# Side-chain swaps in a minibinder against a phospholipase D-like protein

The target was a phospholipase D-like domain-containing protein from Gammaproteobacteria.

Target sequence: MHDLNKLRLGKSPNEVSNIETRQEVYDAVLEITKQSSKKIAIISKDLEPLIYNQSDFLEALKNIALNGRRTQIRILVSDVEAIRNADHRLLDLSSKLPSFIELRKISPEYKNFNKAMLIADEIGYLYRGNANRYEGKINFNSPRECKNLLDKFDEMWETALIDKNLRRIHI

Starting binder sequence: MPTPEERIEAVARLAEEEGADPELVFLVLWGNLVGPSPLSVPIDPDESDEELLRRALARLREIREERERNQ

In silico complex, binder last:
Amino acid sequence: MHDLNKLRLGKSPNEVSNIETRQEVYDAVLEITKQSSKKIAIISKDLEPLIYNQSDFLEALKNIALNGRRTQIRILVSDVEAIRNADHRLLDLSSKLPSFIELRKISPEYKNFNKAMLIADEIGYLYRGNANRYEGKINFNSPRECKNLLDKFDEMWETALIDKNLRRIHI
Amino acid sequence: MPTPEERIEAVARLAEEEGADPELVFLVLWGNLVGPSPLSVPIDPDESDEELLRRALARLREIREERERNQ
């Protein structure tokens, strides 16, 4: 297991570490998010409740939002019905905090895109080349790779749809 | 009797009416829906929405001041 507590977003050496299990993915997602101060970009088809619907992760997002000025937490999803059926707490948060958190549905033109990722502050990332598996890579200090990932993210973001099922209807 | 969620929404609306940021007020009260948090303000069922708003605003000031000291 990696010693994630020694990694520092934007200050650690530019080094790729491999991850393989759900617990390793969650631990890395939590740690990089806890160290984030401005921006989070996520691609996760069903918002993976065992990773992103966990109290410690949601508290880390709350910490980012409390940094004063509007933060930018952008989330791309595709399986909207699964997210609603899971009663995912990020749906509720995004509807209540529209200045901080935005969810969008991936356009059908990207239906074959099968990767999962989290990018923190445009500096660090967690990347899984197959969204159905946990094997992946983390790097707490690779602005260059983050730029490559964000170029694709932003392309998908600009074509993404605002879906009524991603919003709470009974608010 | 309002649910905790409905009460938090009412307090956030009251914050907006008084010129405070309703999203930040919601955020510090929201932890009562997901579990204990050092950033959350606990809800006392016996206090008024106005009292709860004052405590939420006080907590937001504390957080802001702490973060300014650490810069």

However plausible, the structures and binding effects described here were computed, not measured.

Design 1. L39Q put a polar amide in place of the binder's Leu39, a loop residue lying against the target's Glu59, Asn63 and Leu66. Carrying this swap, the binder formed a predicted interaction that roughly matched that of the starting design, which remained the baseline. Gln39 kept only the Leu66 contact, and the binder's Arg67 lost a hydrogen bond to Asn63, so the missing contacts apparently contributed little.

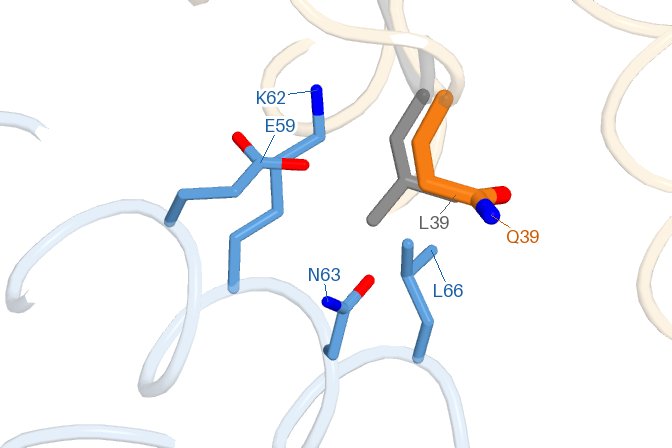
L39Q near the target's Glu59, Asn63 and Leu66, with the old side chain gray, the new one orange and target residues blue. Here and below, any dashes link polar atoms that lie close in one sampled model; only those that persist from model to model count as bonds in the text.

Design 2. L39F gave the same loop position an aromatic ring. Per the model, binding moved neither up nor down appreciably, and the baseline stood. Phe39 touched the target's Lys62 instead of Glu59 while keeping Asn63 and Leu66, suggesting room for bulk but no reward for it.

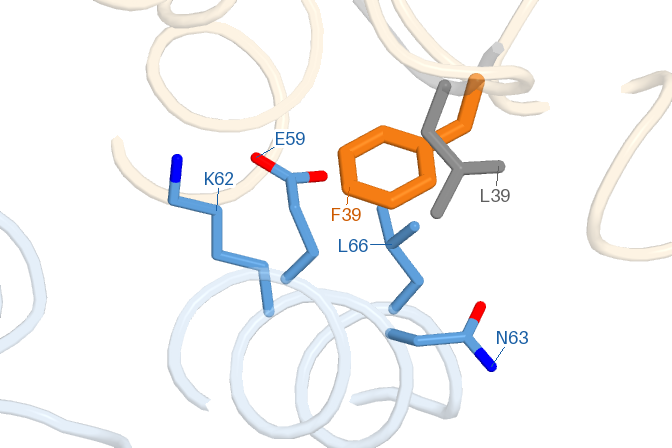
L39F beside the target's Glu59, Lys62, Asn63 and Leu66.

Design 3. E9D, L14I and G31L came together. In the binder's first helix, Glu9 had formed a salt bridge with target Lys96 and Leu14 had no regular target contact; in its second, Gly31 had grazed target Lys62. The variant showed greatly reduced predicted binding and could not be placed reliably on the target. A leucine may not have fitted where glycine sat, though that swap was never isolated.

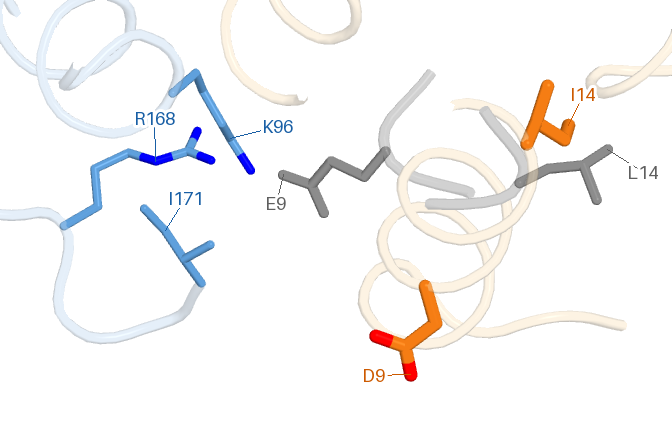
E9D and L14I laid onto the baseline pose, with the target's Lys96, Arg168 and Ile171.

Design 4. V28D introduced a charge into the binder's second helix, where Val28 had only brushed target Leu66. Given this swap, the model expected sharply diminished binding. No dependable arrangement of the complex emerged. Aspartate is a poor helix former and costly to bury, so it may have disturbed the binder's own fold.

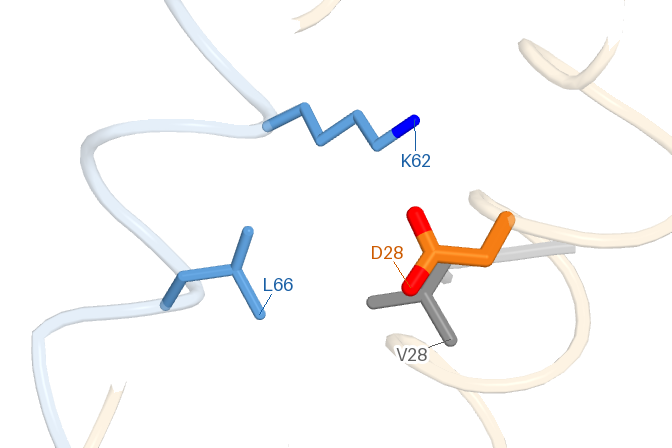
V28D laid onto the baseline pose, with the target's Lys62 and Leu66.

Design 5. E9D, L33V and L39D shortened the acid paired with target Lys96, changed a second-helix leucine with no lasting target contact, and replaced the loop leucine beside target Glu59, Asn63 and Leu66. The variant was predicted to bind more avidly and became the baseline. Asp9 kept the salt bridge, Asp39 touched Leu66 but sat near the like-charged Glu59, and the binder's Ser37 gained a hydrogen bond to target Lys62. That bond may have helped, but no single swap could be credited.

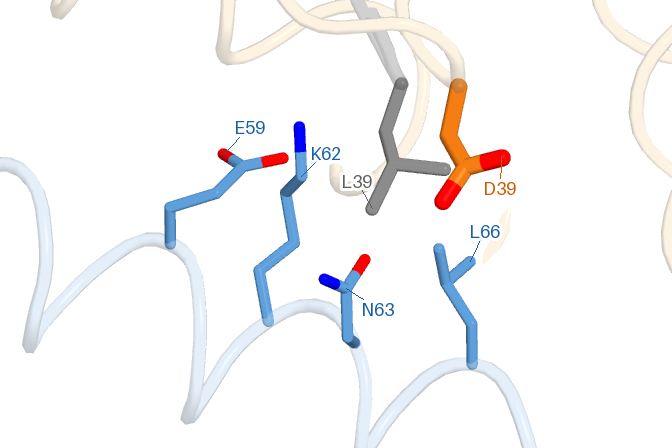
L39D among the target's Glu59, Lys62, Asn63 and Leu66.

Design 6. L27F enlarged the binder's Leu27, which had nestled from the second helix among the target's Lys62, Ala65, Leu66 and Leu97. The swap was a large loss for predicted binding. The model found no convincing placement, probably because a rigid ring overfilled a hollow suited to leucine.

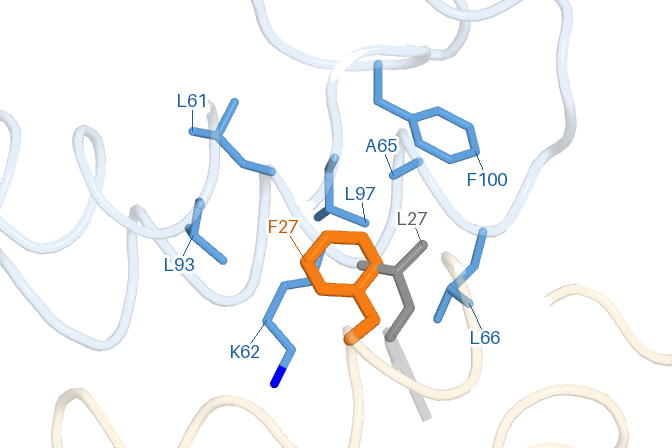
L27F with the target's Lys62, Ala65, Leu66 and Leu97.

Design 7. D21W, E23D and L27Q changed that same leucine and two binder acids that had formed salt bridges with target Arg69: Asp21 in a loop and Glu23 in the second helix. Glu23 had also lain along target Leu97 through Phe100, hydrogen-bonding to Ser99. Carrying these swaps, the binder formed a far weaker modelled interaction than the baseline. Its position was uncertain; lost charge pairing, shorter reach and a polar group in a greasy hollow could each have contributed.

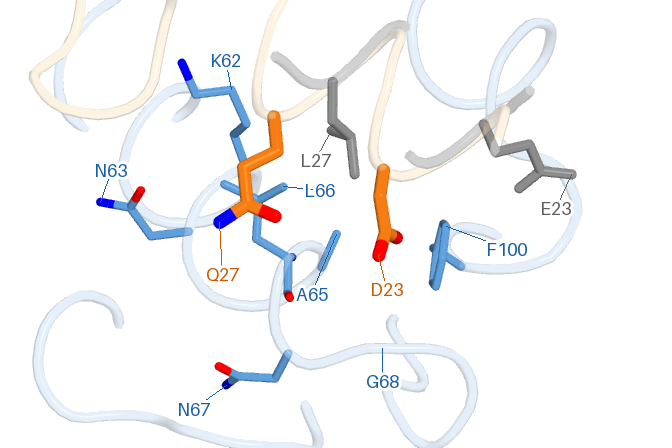
E23D and L27Q laid onto the baseline pose, with the target's Lys62, Ala65, Leu66 and Phe100.

Design 8. E23K reversed the charge of the binder's Glu23, the partner of target Arg69 and Ser99. Per the model, binding moved steeply downward, leaving no trustworthy complex. Lysine cannot accept hydrogen bonds as a carboxylate does, and it would probably have repelled Arg69.

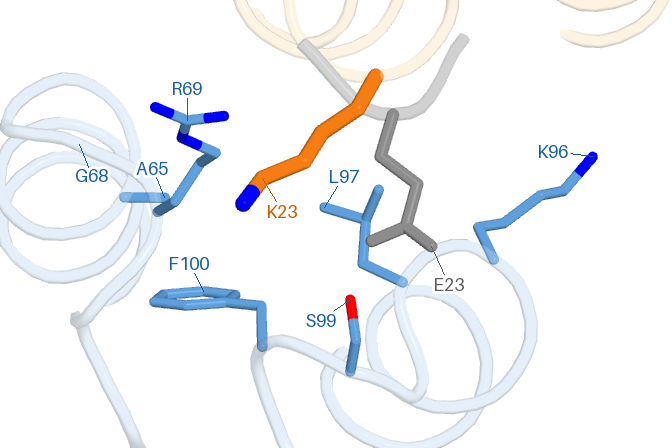
E23K with the target's Arg69, Leu97, Ser99 and Phe100.

Design 9. L60I altered a leucine in the binder's third helix that had lightly touched target Leu66. The variant showed reduced binding in the prediction. Ile60 made no consistent target contact, and the binder's Leu24 lost its contact with target Phe100. Branching closer to the backbone may have shifted how the helices fitted together.

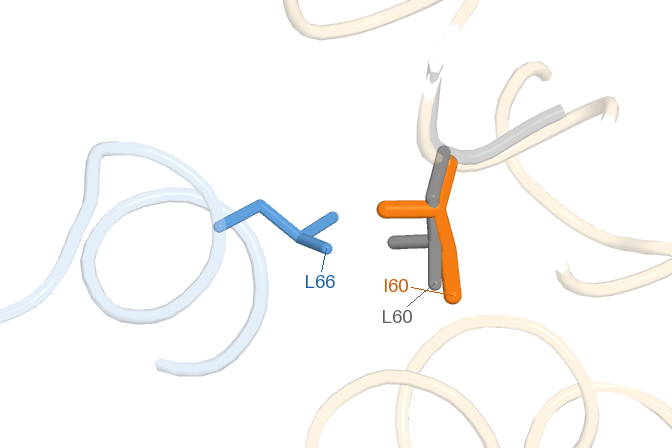
L60I near the target's Leu66.

Design 10. A12L enlarged an alanine in the binder's first helix that had no regular contact with the target. Given this swap, the model expected improved binding, and the variant became the baseline. Leu12 also stayed off the target, but the binder's Asp39 gained a salt bridge with target Lys62. No direct contact explained the gain; firmer packing within the binder was one possibility.

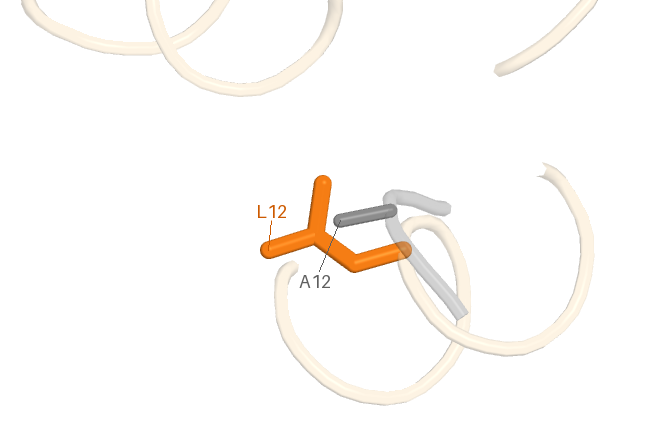
A12L, with no target residue close enough to be drawn.

Design 11. D9Y, E23I and F26V replaced the binder acids paired with target Lys96 and Ser99, along with the second-helix ring resting on target Leu93, Lys96 and Leu97. The variant was predicted to bind far less avidly than the baseline. No reliable complex emerged, and the likely costs of removing two carboxylates and a broad ring could not be separated.

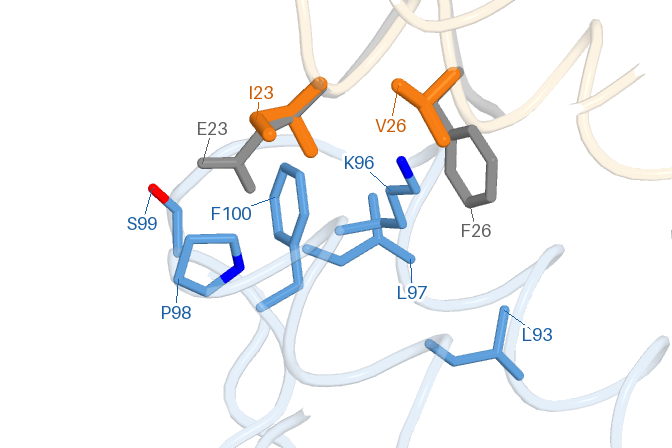
E23I and F26V laid onto the baseline pose, with the target's Leu93, Lys96, Leu97 and Ser99.

Design 12. D21E added one methylene to the binder's Asp21, the loop acid paired with target Arg69. The swap was a large loss for computed binding, and the binder's placement became uncertain. Since the charge was unchanged, the loop probably depended on aspartate's geometry, either to meet Arg69 or to hold its own turn.

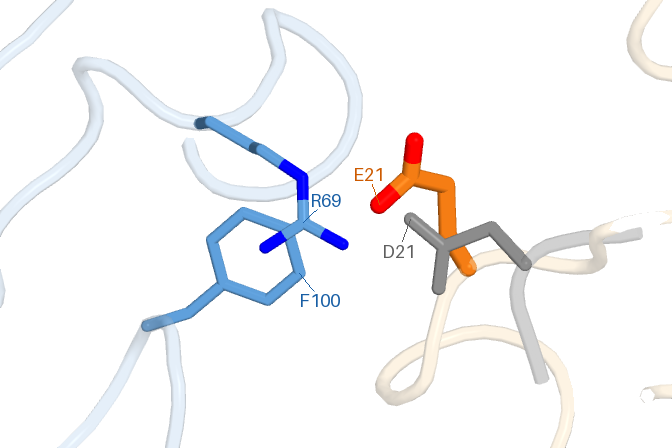
D21E laid onto the baseline pose, with the target's Arg69 and Phe100.

Design 13. F26Y added a hydroxyl to the binder ring lying against target Leu93, Lys96 and Leu97. Carrying it, the binder formed a stronger predicted interaction and became the baseline. Tyr26 touched the same residues, so the contacts did not explain the gain. A polar tip may have suited a partly exposed site.

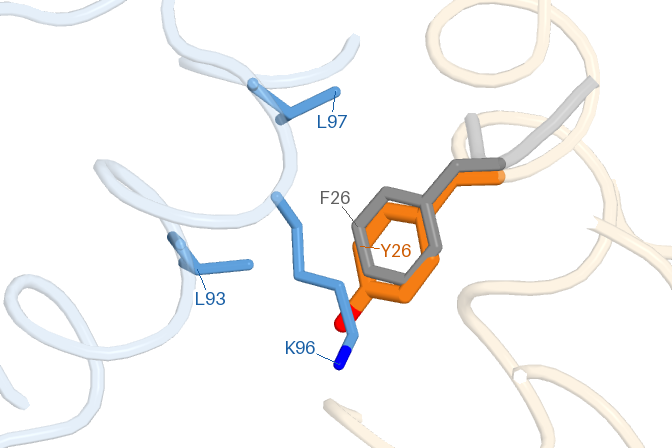
F26Y against the target's Leu93, Lys96 and Leu97.

Design 14. D39V removed the binder's loop acid that had paired with target Lys62, touched Leu66 and sat near Glu59. Per the model, binding moved far downward. Val39 touched Lys62 and Leu66, and the binder's Arg67 gained a hydrogen bond to target Asn63, but its Val34 lost contact with target Leu93. In this baseline, the salt bridge seemingly outweighed any repulsion from Glu59.

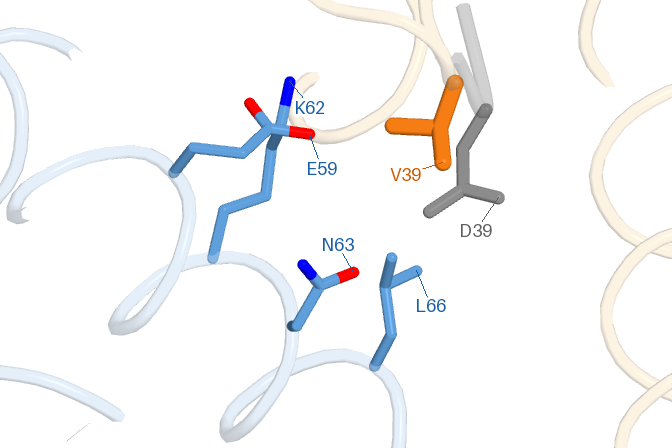
D39V among the target's Glu59, Lys62, Asn63 and Leu66.

Design 15. Y26F, V34D and P36G were combined. Besides Tyr26, these affected the binder's second-helix Val34, which had touched target Leu93 and hydrogen-bonded through its backbone to Arg89, and its loop Pro36, which had skimmed target Ser55 and Glu59. The variant showed much reduced predicted binding. Phe26 kept the ring's contacts, but Asp34 only grazed Ser55, Gly36 had no lasting contact, and the binder's Asp39 lost its salt bridge. Lost packing and a looser loop may have compounded the removal of the hydroxyl.

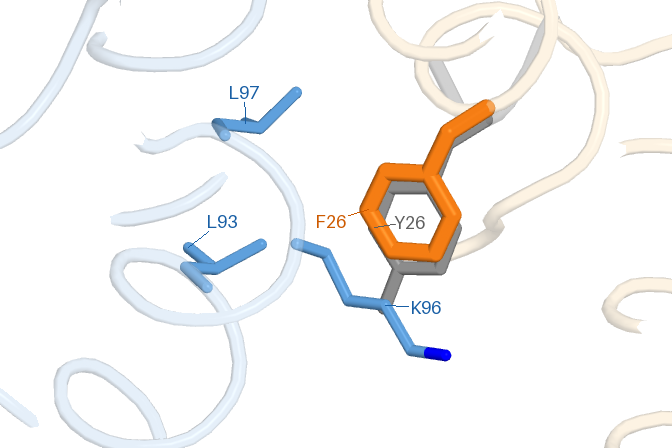
Y26F against the target's Leu93, Lys96 and Leu97.

Design 16. L27F, W30Y and D39E changed binder residues that had all contacted target Lys62; Trp30, in the second helix, had also covered target Leu58 and Leu93. Given these swaps, the model expected severely diminished binding and settled on no clear placement. L27F had been costly alone, so this said little about the other two.

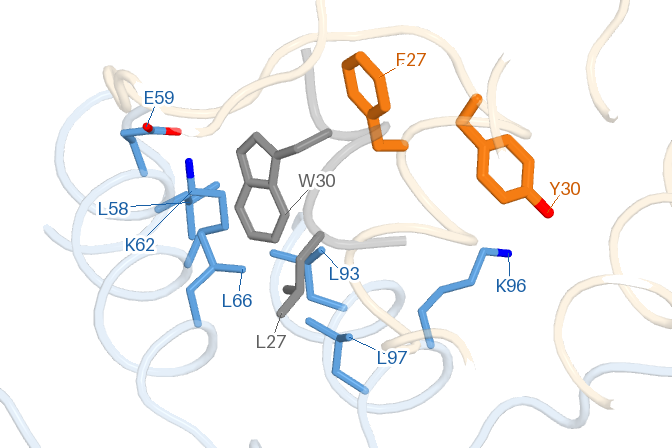
W30Y and L27F laid onto the baseline pose, with the target's Leu58, Lys62, Leu66 and Leu93.

Design 17. S37K replaced the binder's loop serine, which had hydrogen-bonded to target Glu59 and Lys62. The variant was expected to bind far less avidly than the baseline. Lys37 merely leaned on Glu59, and the binder's Val34 lost contact with target Leu93. A long cation probably could not link opposite charges as the small hydroxyl had.

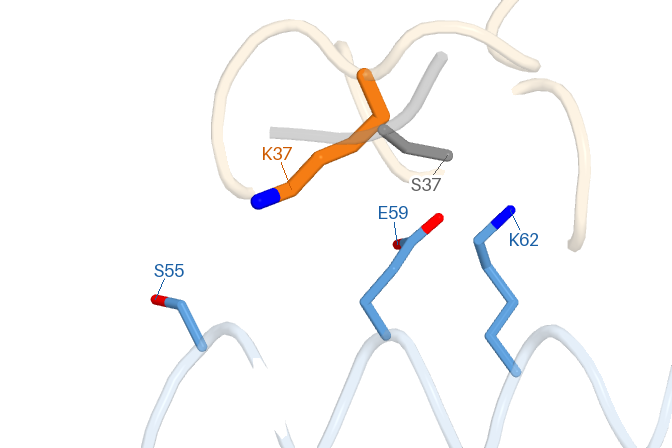
S37K near the target's Ser55, Glu59 and Lys62.

The best design overall was design 13, which carried E9D, A12L, F26Y, L33V and L39D and was predicted to bind far better than the start.

Final binder sequence: MPTPEERIDAVLRLAEEEGADPELVYLVLWGNVVGPSPDSVPIDPDESDEELLRRALARLREIREERERNQ

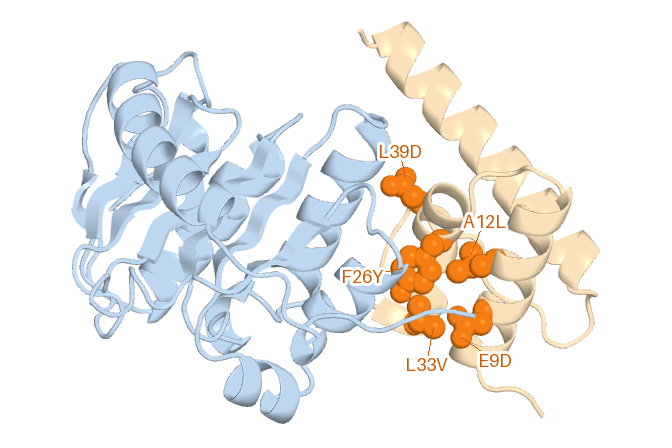
The final complex, with the target pale blue, the binder pale orange and side chains differing from the start as orange spheres.

The predictions favored a binder whose second helix laid a closely fitted hydrophobic face on the target: Leu24 on target Phe100, Leu27 beside target Leu66 and Leu97, and Tyr26, Trp30 and Val34 around target Leu93. Tyrosine was preferred to phenylalanine at binder position 26 and, away from the interface, leucine to alanine at 12.

Around that face they favored acids, with the binder's Asp9, Asp21 and Asp39 meeting the target's Lys96, Arg69 and Lys62 respectively, and its Glu23 hydrogen-bonding to target Ser99. The binder's small Ser37 linked target Glu59 and Lys62, while its Arg67 reached target Asn63 and Asn67. The predictions argued against phenylalanine at binder position 27, lysine at 23 or 37, a longer acid at 21, aspartate at 28, isoleucine at 60 and valine in place of Asp39.